# Editing a nanobody against a TfoX N-terminal domain-containing protein

The target, a TfoX N-terminal domain-containing protein from Lactobacillales: MTKWSEQEFLGPVLKEAAMLGTVTTKKSFLGGTVIWIDKVKIGGVIRDRQGFLFQLKPTKKGEMILQEYAKQPEHLGKSDSSFTFKTMDNLPFLAELIQATFEELKR

The starting binder, a nanobody of 117 residues: QVQLVESGGGLVQAGDSLRLSCAASGRTDSILALGWFRQAPGKERERVASIAYDSTLTDYADSVKGRFTISRDNAKRTLYLQMNTLKPEDTAVYYCAAQVSLFKTYWGQGTQVTVSS

The two are predicted to dock like this:
């Protein structure tokens, strides 16, 4: 499995986020990048031993989208506090997920 | 789901050393990273040191590099901060933190460190 760099996640994620609103970022706990759209924290890229992970804030609509598309389960973590991705191999799916997450959280 | 309890704080003189401990319990298998933060009166809380749960990565604030060392003992579920060459500027309440995601961090209650000149 190829280790993903911060920029390999961050590039596509920031591009999609910028289509939805004003993007701001901050450094996270061990390095990496936390992402807001219009002052709504949606997720970020965090450092891990094997590279970087993308995390997204759990939402009802996000969960429904994940269940519809979750055919690659071992890289997709789900918990009360985050959805976690070890890779991003479907950019249209990711764009849909980020948009749905932001729209639910902004309300 | 994660409980953190700090110990080892106290009153010391400039140049002294202290070792802080943080005992973790609960669902520690969900922890991604552990860290020490501090807050002096009237100031914002700042990160002092952090360590990945598997101990493969560490990061330190510039103000403590070379003087402080973060470490952990997985068998005892304990996080440590070795503080050498303490200065009055290090006076603060020190907090242990466990990050389980970008959206959830658990905090201890803090331990006071006071460094007199």
């Amino acid at each position: 499995m190829t280790k993903w760099s911060e920029q390999e996640f961050l590039g596509p994620v920031l591009k999609e986020a910028a289509m939805l609103g004003t993007v701001t970022t901050k450094k996270s706990f061990l390095g990496g990048t936390v992402i807001w759209i219009d002052k709504v924290k949606i997720g970020g890229v965090i450092r891990d031993r094997q590279g970087f992970l993308f995390q997204l804030k759990p939402t009802k609509k996000g969960e429904m989208i994940l269940q519809e598309y979750a055919k690659q389960p071992e890289h997709l973590g789900k918990s009360d506090s985050s959805f976690t991705f070890k890779t991003m191999d479907n950019l249209p799916f990711l764009a849909e997920l980020i948009q749905a997450t932001f729209e639910e959280l902004k309300r | 789901q994660v409980q953190l309890v700090e110990s080892g704080g106290g009153l010391v003189q400039a140049g002294d050393s202290l070792r802080l401990s943080c005992a973790a319990s609960g669902r520690t298998d969900s922890i991604l990273a552990l860290g020490w933060f501090r807050q002096a009166p009237g100031k914002e809380r700042e990160r002092v040191a952090s360590i990945a749960y598997d101990s493969t990565l560490t990061d330190y604030a510039d103000s403590v590099k070379g003087r402080f060392t973060i470490s952990r003992d997985n068998a005892k579920r304990t996080l440590y901060l070795q503080m050498n060459t303490l200065k009055p500027e290090d006076t603060a309440v020190y907090y242990c933190a466990a990050q389980v995601s970008l959206f959830k961090t658990y905090w201890g209650q803090g331990t006071q460190v006071t460094v007199s000149s």

The site was a face of strands, including target residues K41 to D48 and Q55, bordered by loops carrying F29, L30, R49 and S81. Numbering runs sequentially along each chain and follows no antibody scheme.

All structures and outcomes here were computed, and no affinity was measured. Each trial edited the best design so far, called the parent, and was compared with it.

## Trial 1: L102R/T105Y

In the binder's CDR3, L102 lay against target G43, G44 and I46, its backbone hydrogen-bonded to target K41 and Q55, while T105 grazed target F29. For the L102R/T105Y variant, predicted affinity declined sharply. No reliable pose emerged. Arginine probably suited the largely nonpolar patch poorly, though the tyrosine may also have contributed.

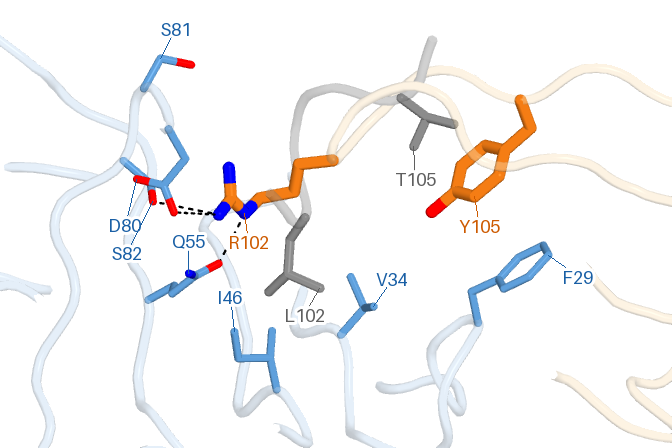
L102R/T105Y near target F29, I46 and Q55, with old side chains gray, new ones orange and target residues blue. The close-ups each come from a single predicted structure, whose polar contacts are dashed; only those that persist from model to model count as bonds in the text.

## Trial 2: Q99T/L102G

This trial shortened binder Q99, which rested on target F29, and removed the side chain of L102. On this prediction, Q99T/L102G made binding weaker. The binder's placement became uncertain, plausibly because glycine left the strand patch uncovered and loosened the loop.

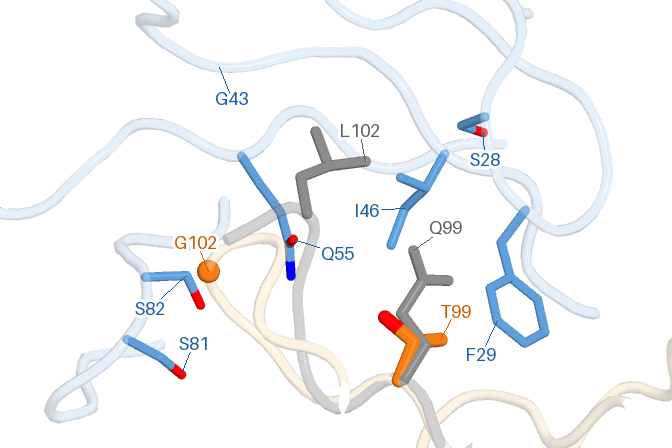
Q99T/L102G laid onto the parent's pose, near target F29, G43 and I46.

## Trial 3: G35R/A97L

Binder G35 brushed target F29, and A97 sat against it. G35R/A97L made for an essentially unchanged binder in the prediction. The pose shifted, however: target F29 lost binder F37, L97 and the hydrogen bond from S50, but gained A52 and L57. The new contacts may have offset the losses, and the parent was kept.

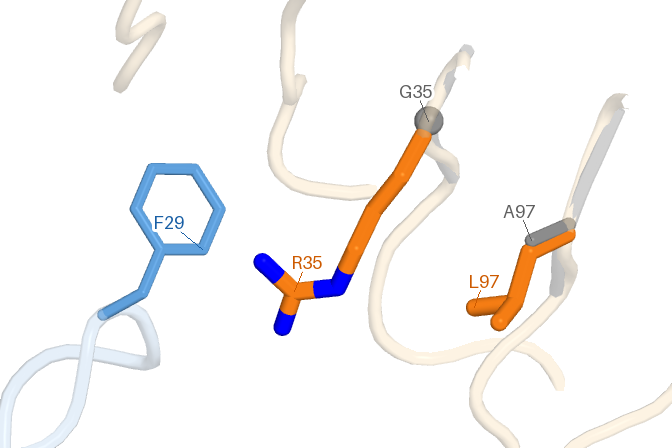
G35R/A97L beside target F29, with the old binder laid onto the new pose.

## Trial 4: S101Y/F103Y

Binder S101 hydrogen-bonded to target S81, and F103 lay along target K41 to G43, L56 and K57. Following S101Y/F103Y, modelled affinity decreased greatly. With no dependable pose, crowding by either tyrosine was only a possible explanation.

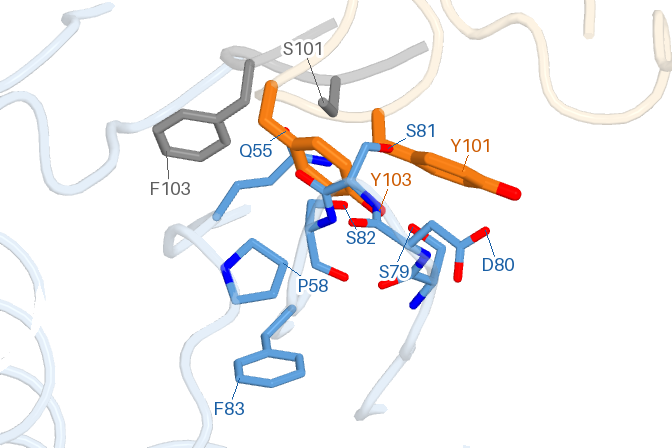
S101Y/F103Y laid onto the parent's pose, near target Q55, D80 and S81.

## Trial 5: S50V/L102W

Binder S50, in CDR2, hydrogen-bonded to the backbone of target F29, while L102 covered the strand patch. With S50V/L102W, the complex was expected to form less readily. It had no convincing pose. Valine lacks serine's hydroxyl, and tryptophan may have been too large for the patch.

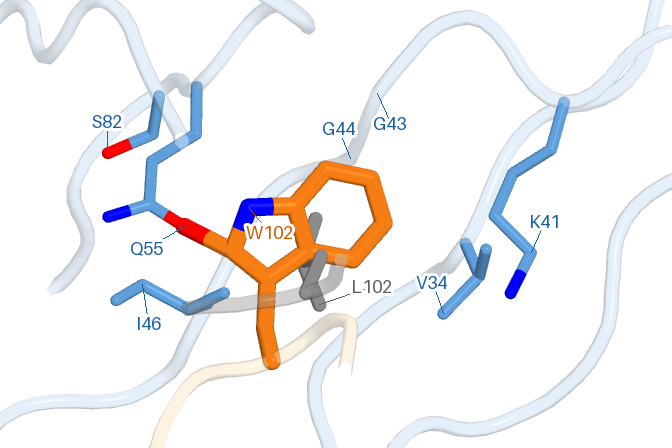
L102W near target G43, G44, I46 and Q55.

## Trial 6: L102I/F103M

These edits replaced the neighboring binder residues that covered target K41 to G44. L102I/F103M improved predicted binding and became the parent. I102 kept the backbone bond to target Q55, lost that to K41 and reached V34. M103 retained most of phenylalanine's partners, and binder Q99 gained a hydrogen bond to target S28. Branched isoleucine and flexible methionine may have fitted the strands better, but their contributions were not separated.

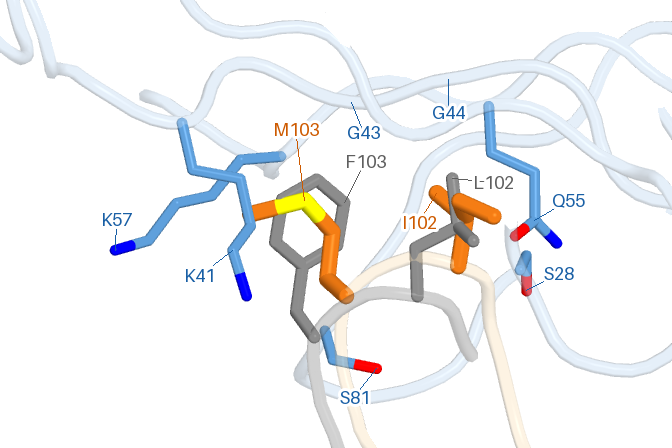
L102I/F103M near target K41, G43, G44, Q55 and K57.

## Trial 7: S101A/I102V

This trial trimmed binder S101, the partner of target S81, and I102, which spanned target V34 to I46. For the S101A/I102V variant, computed affinity declined. Alanine could not make the hydrogen bond, and valine no longer reached target V34. Either loss could have mattered.

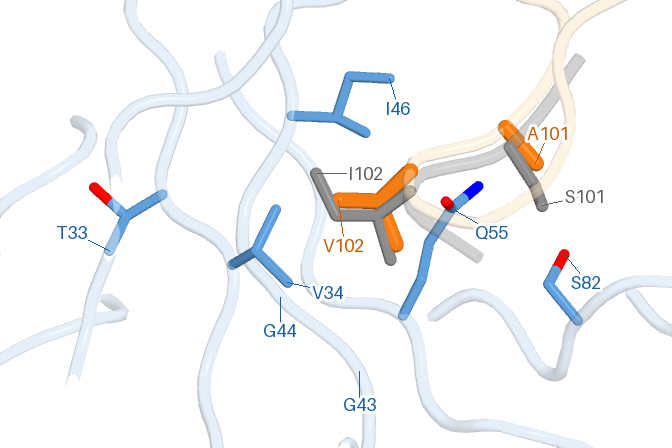
S101A/I102V near target V34, I46, Q55 and S82.

## Trial 8: I51V/T105Y

Binder I51 grazed target L30, and T105 now rested on target F29. On this prediction, I51V/T105Y made binding much weaker. Both new residues kept those contacts, but target F29 lost its hydrogen bond from binder S50 and its contact with A97. The bulky tyrosine may have disturbed how F29 was seated.

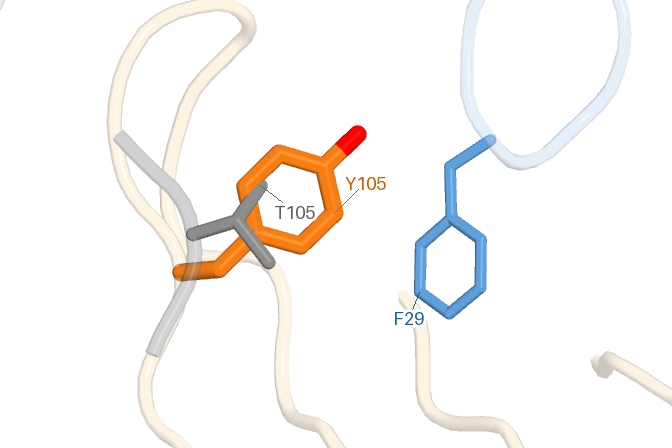
T105Y beside target F29.

## Trial 9: L57W/M103Y

Binder L57 leaned on target R47, and M103 lay along target K41 to G43 and K57. L57W/M103Y made for a far worse predicted binder. No pose could be trusted. Tyrosine at 103 had also featured in trial 4, suggesting a poor fit, although tryptophan could have been responsible here.

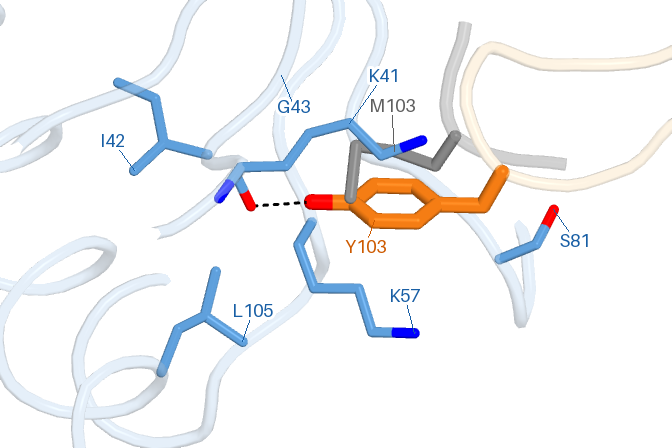
M103Y near target K41, I42, G43 and K57.

## Trial 10: L32Y/L57I

In CDR1, binder L32 only skimmed target I46, D48 and Q55, while L57 met target R47. Following L32Y/L57I, predicted affinity increased, and the variant became the parent. Y32 settled against target I46, D48 and L53, I57 kept R47, and binder I102 added target T33 and V45. The ring probably filled space that leucine had left open, though L57I may have helped.

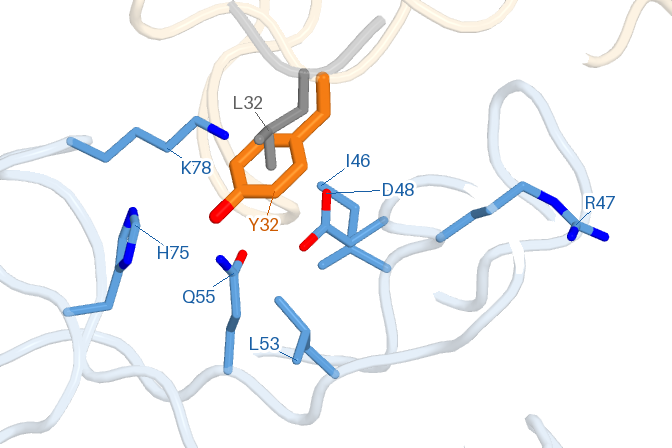
L32Y near target I46, D48, L53 and Q55.

## Trial 11: A33K/I102F

Binder A33 nestled against target F29 and L30, and I102 covered the strand patch. With A33K/I102F, the complex was expected to form far less readily. Its arrangement was uncertain. A charged lysine beside nonpolar residues and a rigid ring over the strands were both plausible causes.

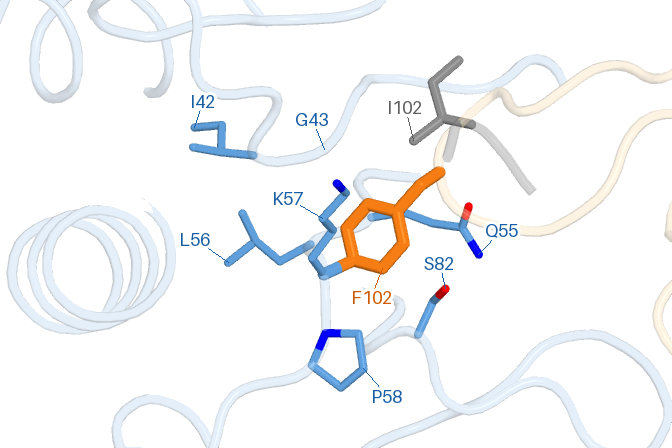
I102F near target I42, G43, Q55 and K57.

## Trial 12: R27D/D59T

Binder R27 had no lasting target contact, and D59 brushed target L30. R27D/D59T did not appreciably move predicted binding, so the parent stayed. D27 remained free and T59 grazed target F29 and L30, suggesting that both positions were peripheral.

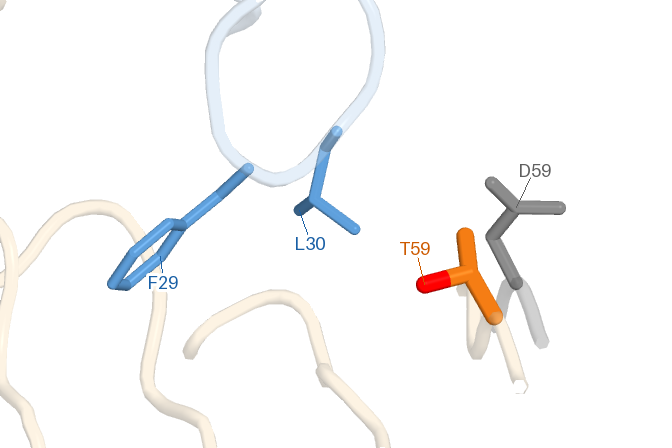
D59T near target F29 and L30.

## Trial 13: Y32H/G35R

Binder Y32 lay against target I46, D48 and L53, while G35 skimmed target F29. For the Y32H/G35R variant, modelled affinity declined steeply. No credible pose remained. The smaller, more polar histidine may have covered the patch poorly. G35R had been tolerated in trial 3, but alongside A97L and in a shifted pose, so it could not be cleared.

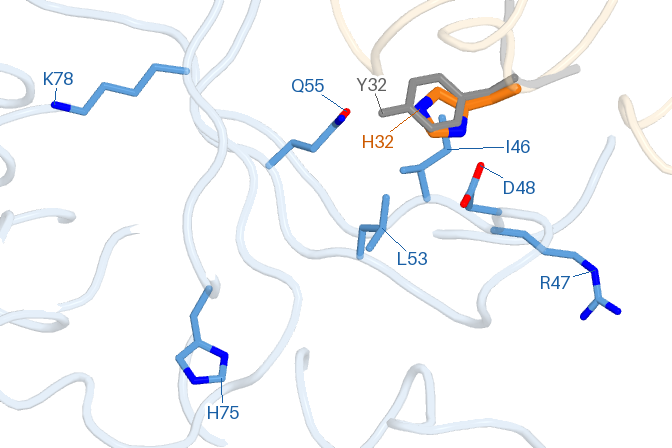
Y32H near target I46, D48 and L53.

## Trial 14: S30R/I51V

Binder S30 made no steady contact, and I51 grazed target L30. On this prediction, S30R/I51V left binding about the same, and the parent stayed. R30 formed a salt bridge with target D48 but approached the like-charged R49, perhaps cancelling the gain. V51 still grazed L30, and its apparent tolerance pointed to T105Y as the likelier problem in trial 8.

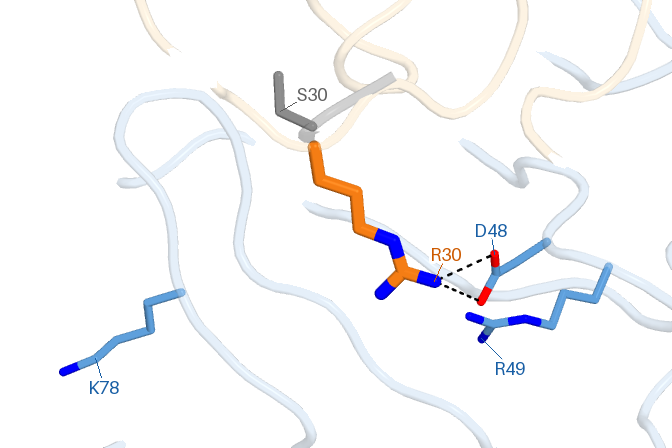
S30R near target D48, R49 and K78.

## Trial 15: S30T/T105P

This trial changed the binder's uncontacted S30 and also T105, which rested on target F29. S30T/T105P made for a much worse predicted binder. The pose was unreliable. Proline restricts the backbone and lacks an amide hydrogen, so it may have distorted CDR3, though S30T was not tested alone.

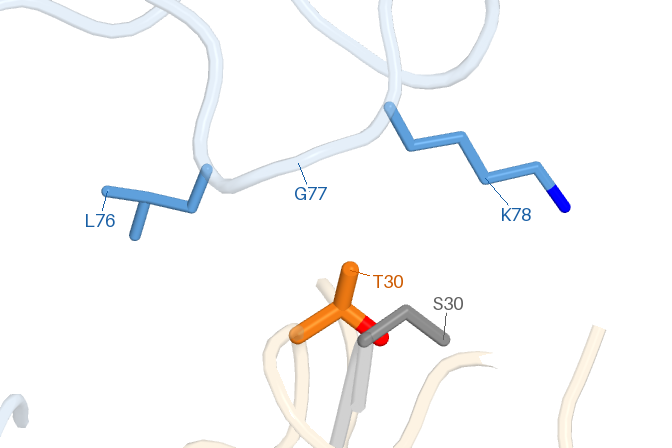
S30T near target L76, G77 and K78.

## Trial 16: S101N/K104Q

Binder S101 hydrogen-bonded to target S81, which K104 touched lightly. Following S101N/K104Q, computed affinity decreased. N101 bonded to target D80 instead, and Q104 lost contact. Binder Y32 gained a bond to the target R47 backbone, and binder D54 a salt bridge to target R49, but packing against target D48 and I46 was reduced. The new polar contacts apparently did not compensate.

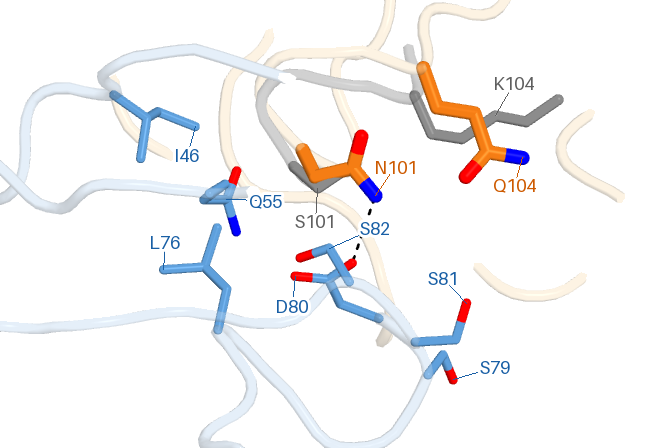
S101N/K104Q near target D80, S81 and S82.

## Trial 17: S30G/T56D

Neither binder S30 nor T56 held a steady target contact in the parent. With S30G/T56D, the complex was expected to form more readily, and both edits were kept. Neither new residue made a steady contact, so the contacts did not explain the gain.

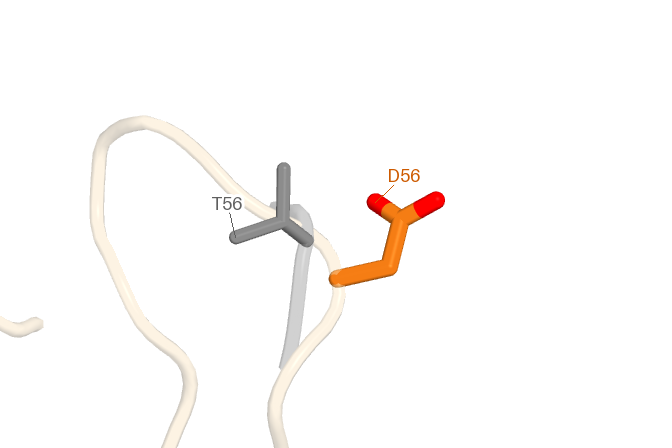
T56D, with no target residue close enough to be drawn.

## What this target wants from a binder

The best design came from trial 17 and carried S30G/L32Y/T56D/L57I/L102I/F103M. It was predicted to bind far better than the starting binder, with a confidently modelled interface.

Its sequence: QVQLVESGGGLVQAGDSLRLSCAASGRTDGIYALGWFRQAPGKERERVASIAYDSDITDYADSVKGRFTISRDNAKRTLYLQMNTLKPEDTAVYYCAAQVSIMKTYWGQGTQVTVSS

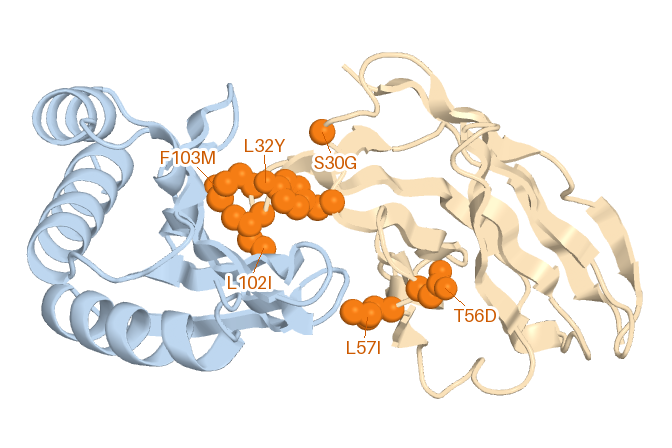
The final complex, with the target pale blue, the binder pale orange and side chains that differ from the start as orange spheres.

The predictions favored a medium-sized aliphatic residue at binder position 102, with isoleucine covering target V34, G43, G44 and I46 and bonding through its backbone to Q55. Beside it, they favored flexible methionine at 103 and a small serine at 101 to hydrogen-bond with target S81. Tyrosine at binder 32 covered target I46, D48 and L53 and, in the final model, hydrogen-bonded to Q55. Isoleucine at binder 57 met target L30, R47 and Q50.

Target F29 was the other anchor, surrounded by binder A33, F37, S50, A97, Q99 and T105. The predictions favored preserving this pocket, including its small residues and the S50 hydrogen bond.

They disfavored variants with charged, aromatic or smaller residues at binder 102, tyrosine at 103, replacements for S101, lysine at 33, and tyrosine or proline at 105. Because every edit came in a pair, these preferences remain inferences about individual positions.